Side-chain replacements in an antibody Fv modelled against a winged helix-turn-helix regulator

The target is a winged helix-turn-helix transcriptional regulator from unclassified Theionarchaea, possibly one domain of it: MDEKKEEDFLRVISLKGTRDILKYLDKHGMAQHQQLDAFINTCTLNRRLNQLLKYSLIQHHLDKKDARREWYSLTERGKKILKHLEDMILAVEGPYIDSR

The starting Fv has these heavy and light variable domains: VH: QVQLVQSGAEVKKPGSSVKVSCKASGGSITDGKIGWVRQAPGQGLEWVGSVSALIGVANYARKFQGRVTITADKSSNIAYMELTSLRFEDTAVYYCARDGYDFVGEGGGGVYAEMLVWGQGTTVTVSS VL: QSALTQPPSASGSPGQSVTISCTGTYNDIEDDDSVSWYQQHAGKVPKLMIFEVSKRPSGVPDRFSGSKSGNTASLTVSGLQAEDEADYYCSSGEDDDNHGVFGGGTKLTVL

This is the structural model for those sequences.
């Protein structure tokens, strides 16, 4: 991954709503667009989902019998990234204690 | 096909509160996010906040944080906006609007559009 | 703190094209894909004309088009008709307040 793609990935991961979306998918297994739009603006969500798909953090599902039924789920990579994000946040919580 | 019908006009005194309702018919308030927009006389549109009835999450514009509460009752199919500590400047028409799935005539599919369906508006007048 | 700036008025003659601009402040990490345009006739409720910069809801004529360049979105009304006389508002979801901001509005007059 070149430096520009690395910067883009880190930027997408830090954007508002991204962690909320990943957490919702992890907890519920799958979600439709209207379940996820609670976390960010509806039009921004369309772009955010495309960004998360680009990095394979989520995958898209379409019901072939009803093309209007779509949903998203968290990939194995997405679960791993979410855990790393949560571990990073946990690592900086609370007061710093110098253990010398 | 979905329609949003709002509660009637209200006249309130400064310092009081108002609760406006937005009832969906022909569709569900869980089918899209419900947004609230106001318009003071002779002025432009101003976003107040929104609620996802499906997962129970609300968001508010910074200007209204602490004075507004937006809720939804899935069983009655009604969303509510309550504004407290009313001021003369809160005199406005308050609209609810729901996001929707729109079938644009391209590719056989549709897309989610913001604030696709609008209620008729509720006039709130704050006077002494 | 995001603000959307629109010209207060615009005008055109029947059959002509008019373009209304909507310029954001800086901070375009989201690339303005959330820009929408609303039409409001006097005394009426707003109507969504364009969303996601350039998409038209069902029932909106294709003489209404949207685009963006840099930090400016544009609504173009071609083949101008008397019924296009209305106020037009842009909106964006890109700001610190989370979910929406409107421009100040543009009054379009058909001459």
């Amino acid at each position: 991954m070149d430096e520009k793609k690395e910067e883009d990935f880190l930027r997408v991961i830090s954007l508002k709503g991204t962690r909320d979306i990943l957490k919702y998918l992890d907890k519920h297994g799958m979600a439709q667009h209207q379940q996820l739009d609670a976390f960010i603006n509806t039009c921004t969500l369309n772009r955010r989902l495309n960004q998360l798909l680009k990095y394979s953090l989520i995958q898209h599902h379409l019901d072939k019998k009803d093309a209007r039924r779509e949903w998203y789920s968290l990939t194995e990579r997405g679960k791993k990234i979410l855990k790393h994000l949560e571990d990073m946040i946990l690592a900086v919580e609370g007061p710093y204690i110098d253990s010398r | 096909q979905v329609q949003l019908v709002q509660s009637g006009a209200e006249v309130k005194k400064p310092g009081s509160s108002v609760k406006v309702s937005c009832k969906a018919s022909g569709g569900s308030i869980t089918d899209g996010k419900i947004g609230w927009v106001r318009q003071a006389p002779g002025q432009g549109l101003e976003w107040v906040g929104s609620v996802s009835a499906l997962i129970g999450v609300a968001n508010y514009a910074r200007k209204f944080q602490g004075r507004v509460t937006i809720t939804a009752d899935k069983s009655s199919n009604i969303a509510y906006m309550e504004l407290t500590s009313l001021r003369f400047e809160d005199t406005a028409v308050y609209y609810c609007a729901r996001d929707g799935y729109d079938f644009v005539g391209e590719g056989g599919g549709g897309v989610y559009a913001e604030m696709l369906v609008w209620g008729q508006g509720t006039t709130v007048t704050v006077s002494s | 703190q995001s603000a959307l700036t629109q010209p207060p008025s615009a005008s055109g003659s029947p059959g002509q094209s008019v373009t209304i601009s909507c310029t954001g402040t800086y901070n375009d990490i989201e690339d303005d894909d959330s820009v929408s345009w609303y039409q409001q006739h006097a005394g009426k409720v707003p109507k969504l004309m364009i969303f996601e910069v350039s998409k038209r809801p069902s029932g909106v004529p294709d003489r209404f088009s949207g685009s963006k360049s840099g930090n400016t979105a544009s609504l173009t009304v071609s083949g101008l008709q008397a019924e296009d006389e209305a106020d037009y508002y842009c909106s964006s979801g890109e700001d610190d307040d989370n979910h929406g901001v409107f421009g100040g509005g543009t009054k379009l007059t058909v001459l």

Numbering is sequential along each chain. Antibody residues are marked heavy or light, and unmarked residues belong to the target. The site centres on two helical stretches, His33 to Phe39 and Thr42 to Arg47, joined by a short loop. Heavy CDR1 and CDR2 initially lie against the first stretch and the light chain against the second, while heavy CDR3 touches both and reaches the loop residue Arg68. Every structure and outcome here comes from prediction, and none from an assay. Each mutant is built on, and compared with, the current lead, the best design up to that point.

1. The first mutant combines heavy I55Q with light H99Y. Heavy Ile55, in CDR2, rests on Tyr24 and Ala38, while light His99, in CDR3, only grazes Asn41. Predicted binding is essentially unchanged, and neither replacement is kept. The glutamine hydrogen-bonds to Tyr24 and the Gln35 backbone and still meets Ala38, whereas the tyrosine remains marginal. Lost packing on Gln34, Cys43 and Arg47 may offset the new bonds.

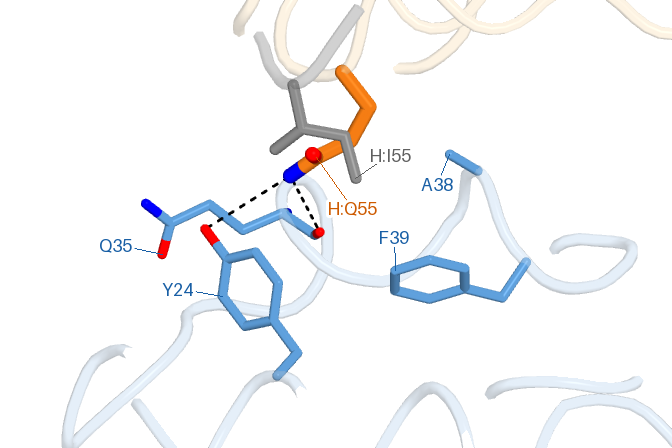
Heavy I55Q beside Tyr24, Gln35, Ala38 and Phe39, with the old side chain gray, the new one orange and target residues blue. In every panel, a dashed line is a polar contact in that particular model; the text follows the consensus of the predictions, so the two can differ.

2. Light H99R replaces the same histidine, at the fringe of Asn41. It is predicted to boost binding, and the mutant becomes the current lead. The arginine has no stable contact, so its effect is probably indirect. Light Asp32 now packs against Thr44, and light Asn98 leaves Lys16 to bond with the Asp37 backbone, although heavy Asn59 loses its bond to Ala38.

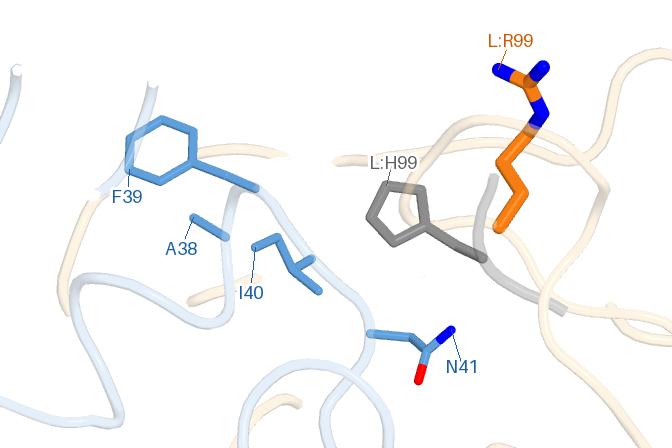
Light H99R with Ala38, Phe39, Ile40 and Asn41.

3. Heavy D31Y and light D32N each remove a CDR1 aspartate. Heavy Asp31 scarcely reaches Gln34, but light Asp32 lies against Thr44 and hydrogen-bonds to it. Together they are predicted to diminish binding and are set aside. The tyrosine gains nothing, and the asparagine only brushes Thr44. A carboxylate may be the better acceptor for the threonine hydroxyl, though neither replacement is tested alone.

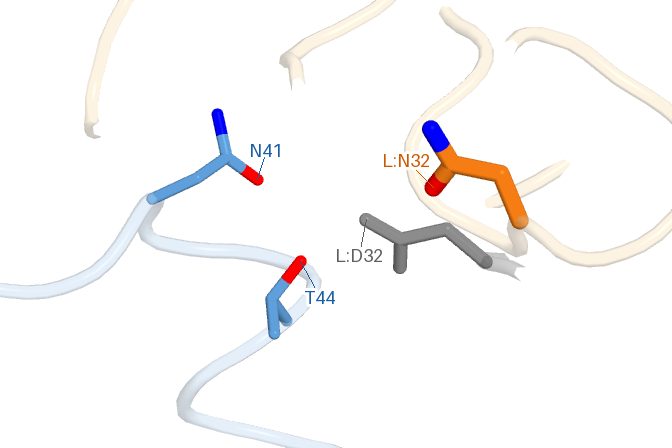
Light D32N with Asn41 and Thr44.

4. Light D95Y alters a CDR3 aspartate with no persistent target contact. Predicted binding stays level, and the current lead stands. The new ring reaches Leu15 and heavy Tyr101 bonds to the Ala67 backbone, but heavy Val111 leaves Asn46. These gains and losses appear to cancel.

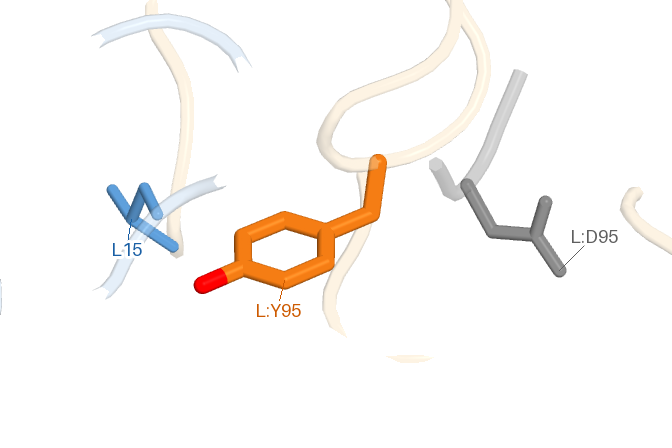
Light D95Y near Leu15, with the old binder overlaid on the new pose.

5. Heavy E114R reverses the charge of a CDR3 residue that lightly touches Asn41, Thr42 and Cys43. This is predicted to diminish binding sharply and is discarded. The mutant cannot be placed reliably on the target, so contacts offer no explanation. A longer, positive side chain may fit poorly at the start of this helix.

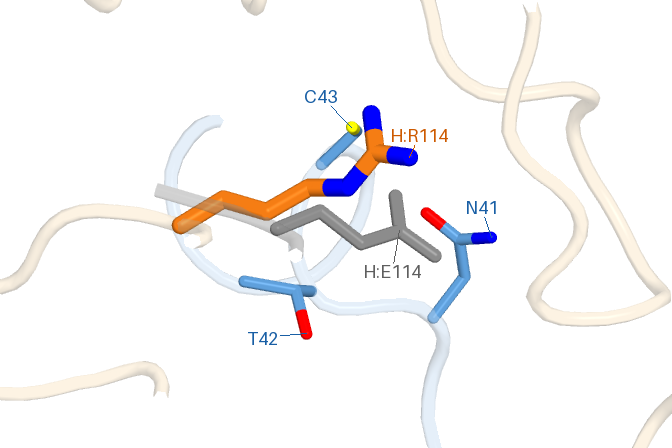
Heavy E114R with Asn41, Thr42 and Cys43.

6. Heavy I55L exchanges the isoleucine, now packed against Gln35 and Ala38, for its isomer. The replacement is predicted to diminish binding and is not retained. Again the binding arrangement is uncertain. Since leucine is similarly hydrophobic, shape may matter, although the glutamine in mutant 1 shows that isoleucine is not the only option.

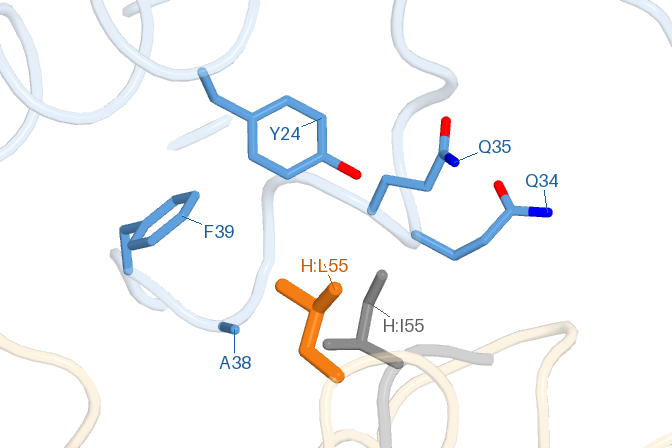
Heavy I55L with Tyr24, Gln34, Gln35, Ala38 and Phe39.

7. Heavy G109R and G110Y add large side chains at two CDR3 glycines, neither in regular contact with the target. The pair is predicted to boost binding, and both enter the current lead. The tyrosine lies against Arg68, a favorable partner for an aromatic ring, while the arginine finds no lasting contact. Heavy Tyr101 gains a bond to His33 and heavy Ile55 reaches Phe39, as some contacts with Gln34, Ala38 and Asn46 lapse. Replacing glycines may also stiffen the loop, but the two contributions cannot be separated.

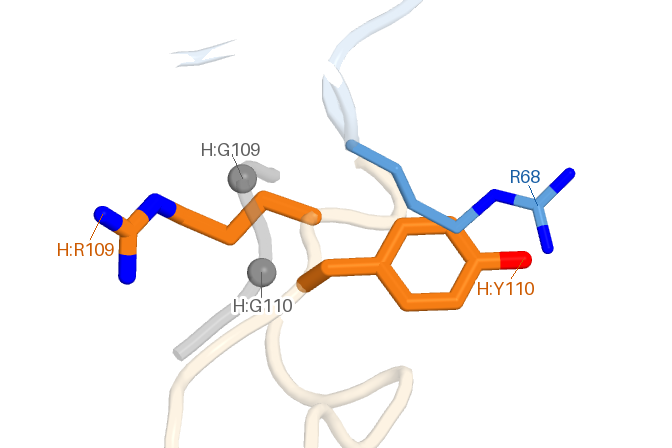
Heavy G109R and G110Y near Arg68, with the old binder overlaid on the new pose.

8. Heavy Y101F is paired with light G93E, both in CDR3 loops. Heavy Tyr101 packs on His33 and hydrogen-bonds to His33 and Glu70, while light Gly93 just skims Asn41 and Cys43. The combination is predicted to diminish binding severely, so both are dropped. Phenylalanine packs against His33, His60 and Glu70 but lacks the bonding hydroxyl, and the glutamate bonds to the Cys43 backbone. The Fv shifts, and heavy Lys33 loses its hold on Asp37. Either the missing hydroxyl or the added bulk and charge could be responsible.

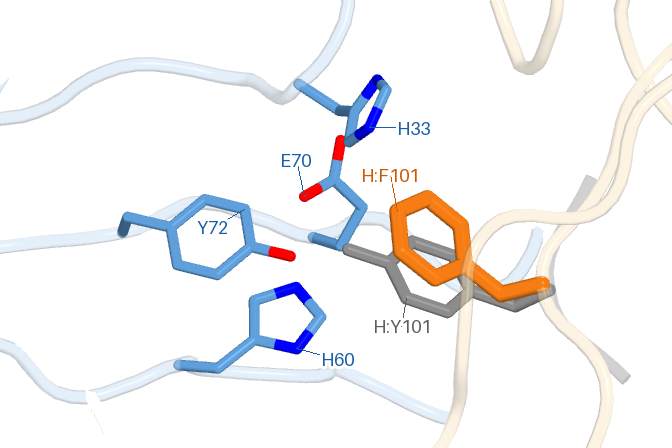
Heavy Y101F with His33, His60, Glu70 and Tyr72, the old binder overlaid on the new pose.

9. Heavy Y110H places a smaller ring where tyrosine rests on Arg68. Histidine is predicted to boost binding, giving a new current lead. It retains the Arg68 contact, bonds to the Ala67 backbone, and engages Glu70 through packing and both side-chain and backbone hydrogen bonds. The compact imidazole, able to donate and accept bonds, seems well matched to this polar loop and strand. Heavy Ser52 also gains bonds to Asp37 and Ala38, while heavy Lys33 gives up some of its own.

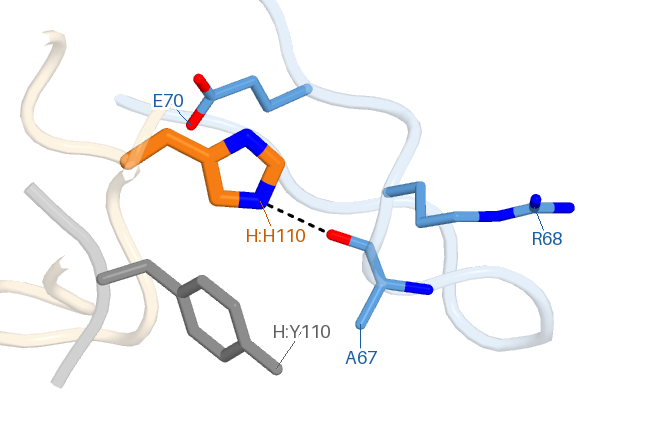
Heavy Y110H with Ala67, Arg68 and Glu70, the old binder overlaid on the new pose.

10. Heavy R109T and Y112H shorten two CDR3 side chains. In the current lead, heavy Arg109 hydrogen-bonds to Asn50 and lies across Leu53, His60 and Tyr72. Heavy Tyr112 packs on His33 and bonds to Gln34 and, through its backbone, to Asn46. The mutant is predicted to diminish binding greatly and is rejected. Threonine makes none of the arginine's contacts, and histidine engages only His33. Heavy Ser52 and His110 also lose bonds. Reduced reach is a plausible cause, though it cannot be assigned to one position.

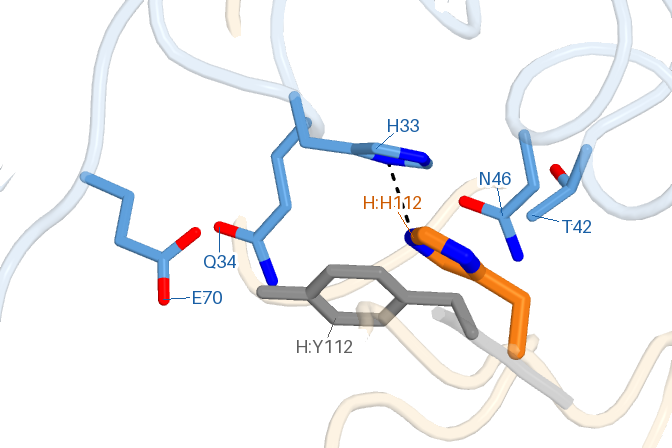
Heavy Y112H with His33, Gln34, Thr42, Asn46 and Glu70.

11. Heavy H110G restores glycine in place of the histidine that contacts Ala67, Arg68 and Glu70. The reversion is predicted to diminish binding markedly, and histidine stays. Only the backbone bond to Glu70 survives, and heavy CDR2 loses contacts with Ala38 and Phe39. Because this replacement is made alone, it suggests that the ring matters and helps seat the wider interface.

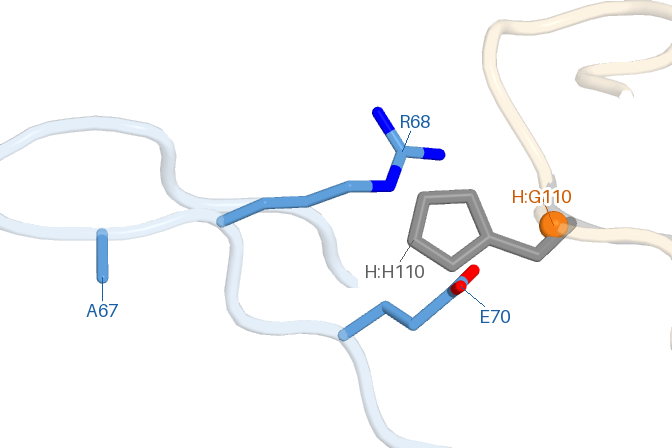
Heavy H110G with Ala67, Arg68 and Glu70.

12. Heavy Y112W enlarges the aromatic residue that meets His33, Gln34 and Asn46. Binding is predicted to remain about the same, and tyrosine is retained. Tryptophan preserves the His33 packing and the backbone bond to Asn46, packs on Gln34 instead of bonding to it, and adds a bond to Glu70. Heavy Asp31 loses its Gln34 bond. Either large ring apparently serves.

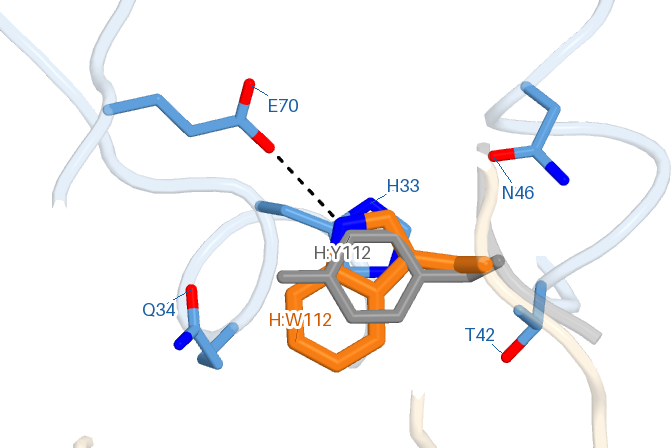
Heavy Y112W with His33, Gln34, Thr42, Asn46 and Glu70.

13. Heavy D31E lengthens a CDR1 residue whose backbone now bonds to Gln34. Predicted binding hardly moves, leaving the current lead in place. The same bond persists, probably because a main-chain contact depends little on side-chain length.

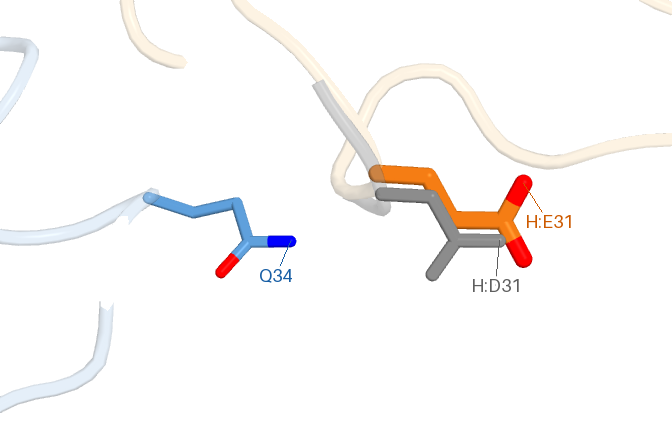
Heavy D31E beside Gln34.

14. Heavy I55N and N59M both alter CDR2, where heavy Ile55 covers Gln35, Ala38 and Phe39 and heavy Asn59 again bonds to the Ala38 backbone. They are predicted to diminish binding and are not carried forward. The new asparagine exchanges packing for a bond to the Gln35 backbone, and methionine makes no consistent contact. Heavy Ser52 and light Asn98 also release Ala38. Loosening around that residue is the likely cost, whichever replacement causes it.

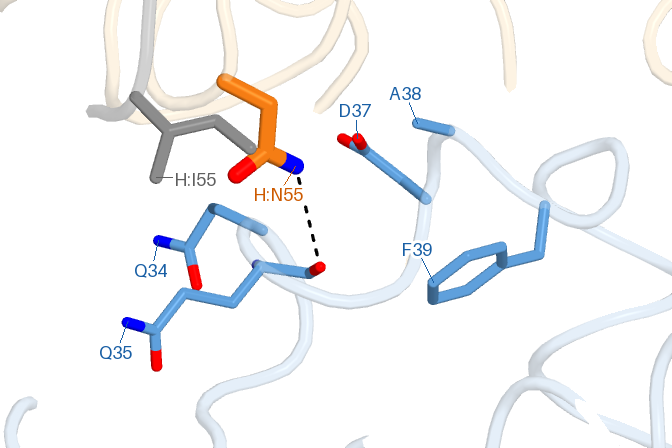
Heavy I55N with Gln34, Gln35, Asp37, Ala38 and Phe39.

15. Heavy V57L adds one carbon to a CDR2 side chain resting on Ala38. It is predicted to diminish binding, so valine remains. Leucine still touches Ala38, but heavy Ser52 exchanges its bonds to Asp37 and Ala38 for one to the Gln34 backbone, and heavy Ile55 leaves Phe39. The extra bulk probably displaces its neighbours.

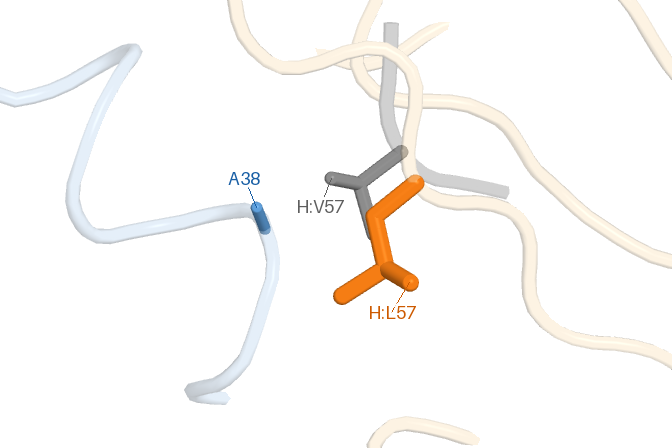
Heavy V57L beside Ala38.

The best design overall is mutant 9, carrying light H99R and heavy G109R and G110H: VH: QVQLVQSGAEVKKPGSSVKVSCKASGGSITDGKIGWVRQAPGQGLEWVGSVSALIGVANYARKFQGRVTITADKSSNIAYMELTSLRFEDTAVYYCARDGYDFVGEGGRHVYAEMLVWGQGTTVTVSS VL: QSALTQPPSASGSPGQSVTISCTGTYNDIEDDDSVSWYQQHAGKVPKLMIFEVSKRPSGVPDRFSGSKSGNTASLTVSGLQAEDEADYYCSSGEDDDNRGVFGGGTKLTVL

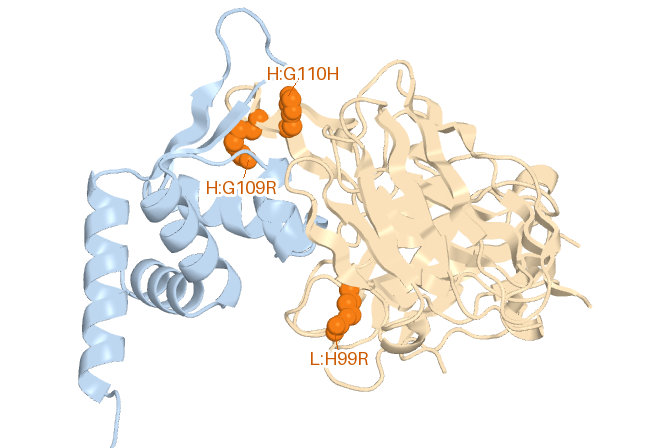
The final complex, with the target pale blue, the binder pale orange and side chains that differ from the start as orange spheres.

This design is predicted to bind far better than the starting Fv, with moderate confidence in its modelled interface. The predictions favor a heavy CDR3 that extends to the target's strands and their adjoining loop. The clearest preference is for a compact, hydrogen-bonding ring at heavy 110, with histidine engaging Ala67, Arg68 and Glu70. A large aromatic at heavy 112 suits His33 and Gln34, and a long arginine at heavy 109 spans Asn50, Leu53, His60 and Tyr72, although its value is never isolated.

Around Ala38, the predictions favor close packing by heavy Ile55 and Val57, with small polar residues at heavy 52 and 59 and light 98 bonding to the target backbone. Heavy Lys33 holds Asp37. On the second helix, heavy Asp99 meets Thr42, and light Asp32, Asp33 and Glu52 meet Thr44, Arg47 and Asn46 respectively, while arginine at light 99 seems to help indirectly. The predictions argue against leucine at heavy 55 or 57, glycine at heavy 110 and arginine at heavy 114. Less certainly, because the evidence comes from paired replacements, they also disfavor shortening heavy 109 and 112, or removing the hydrogen-bonding groups of heavy Asn59, heavy Tyr101 and light Asp32.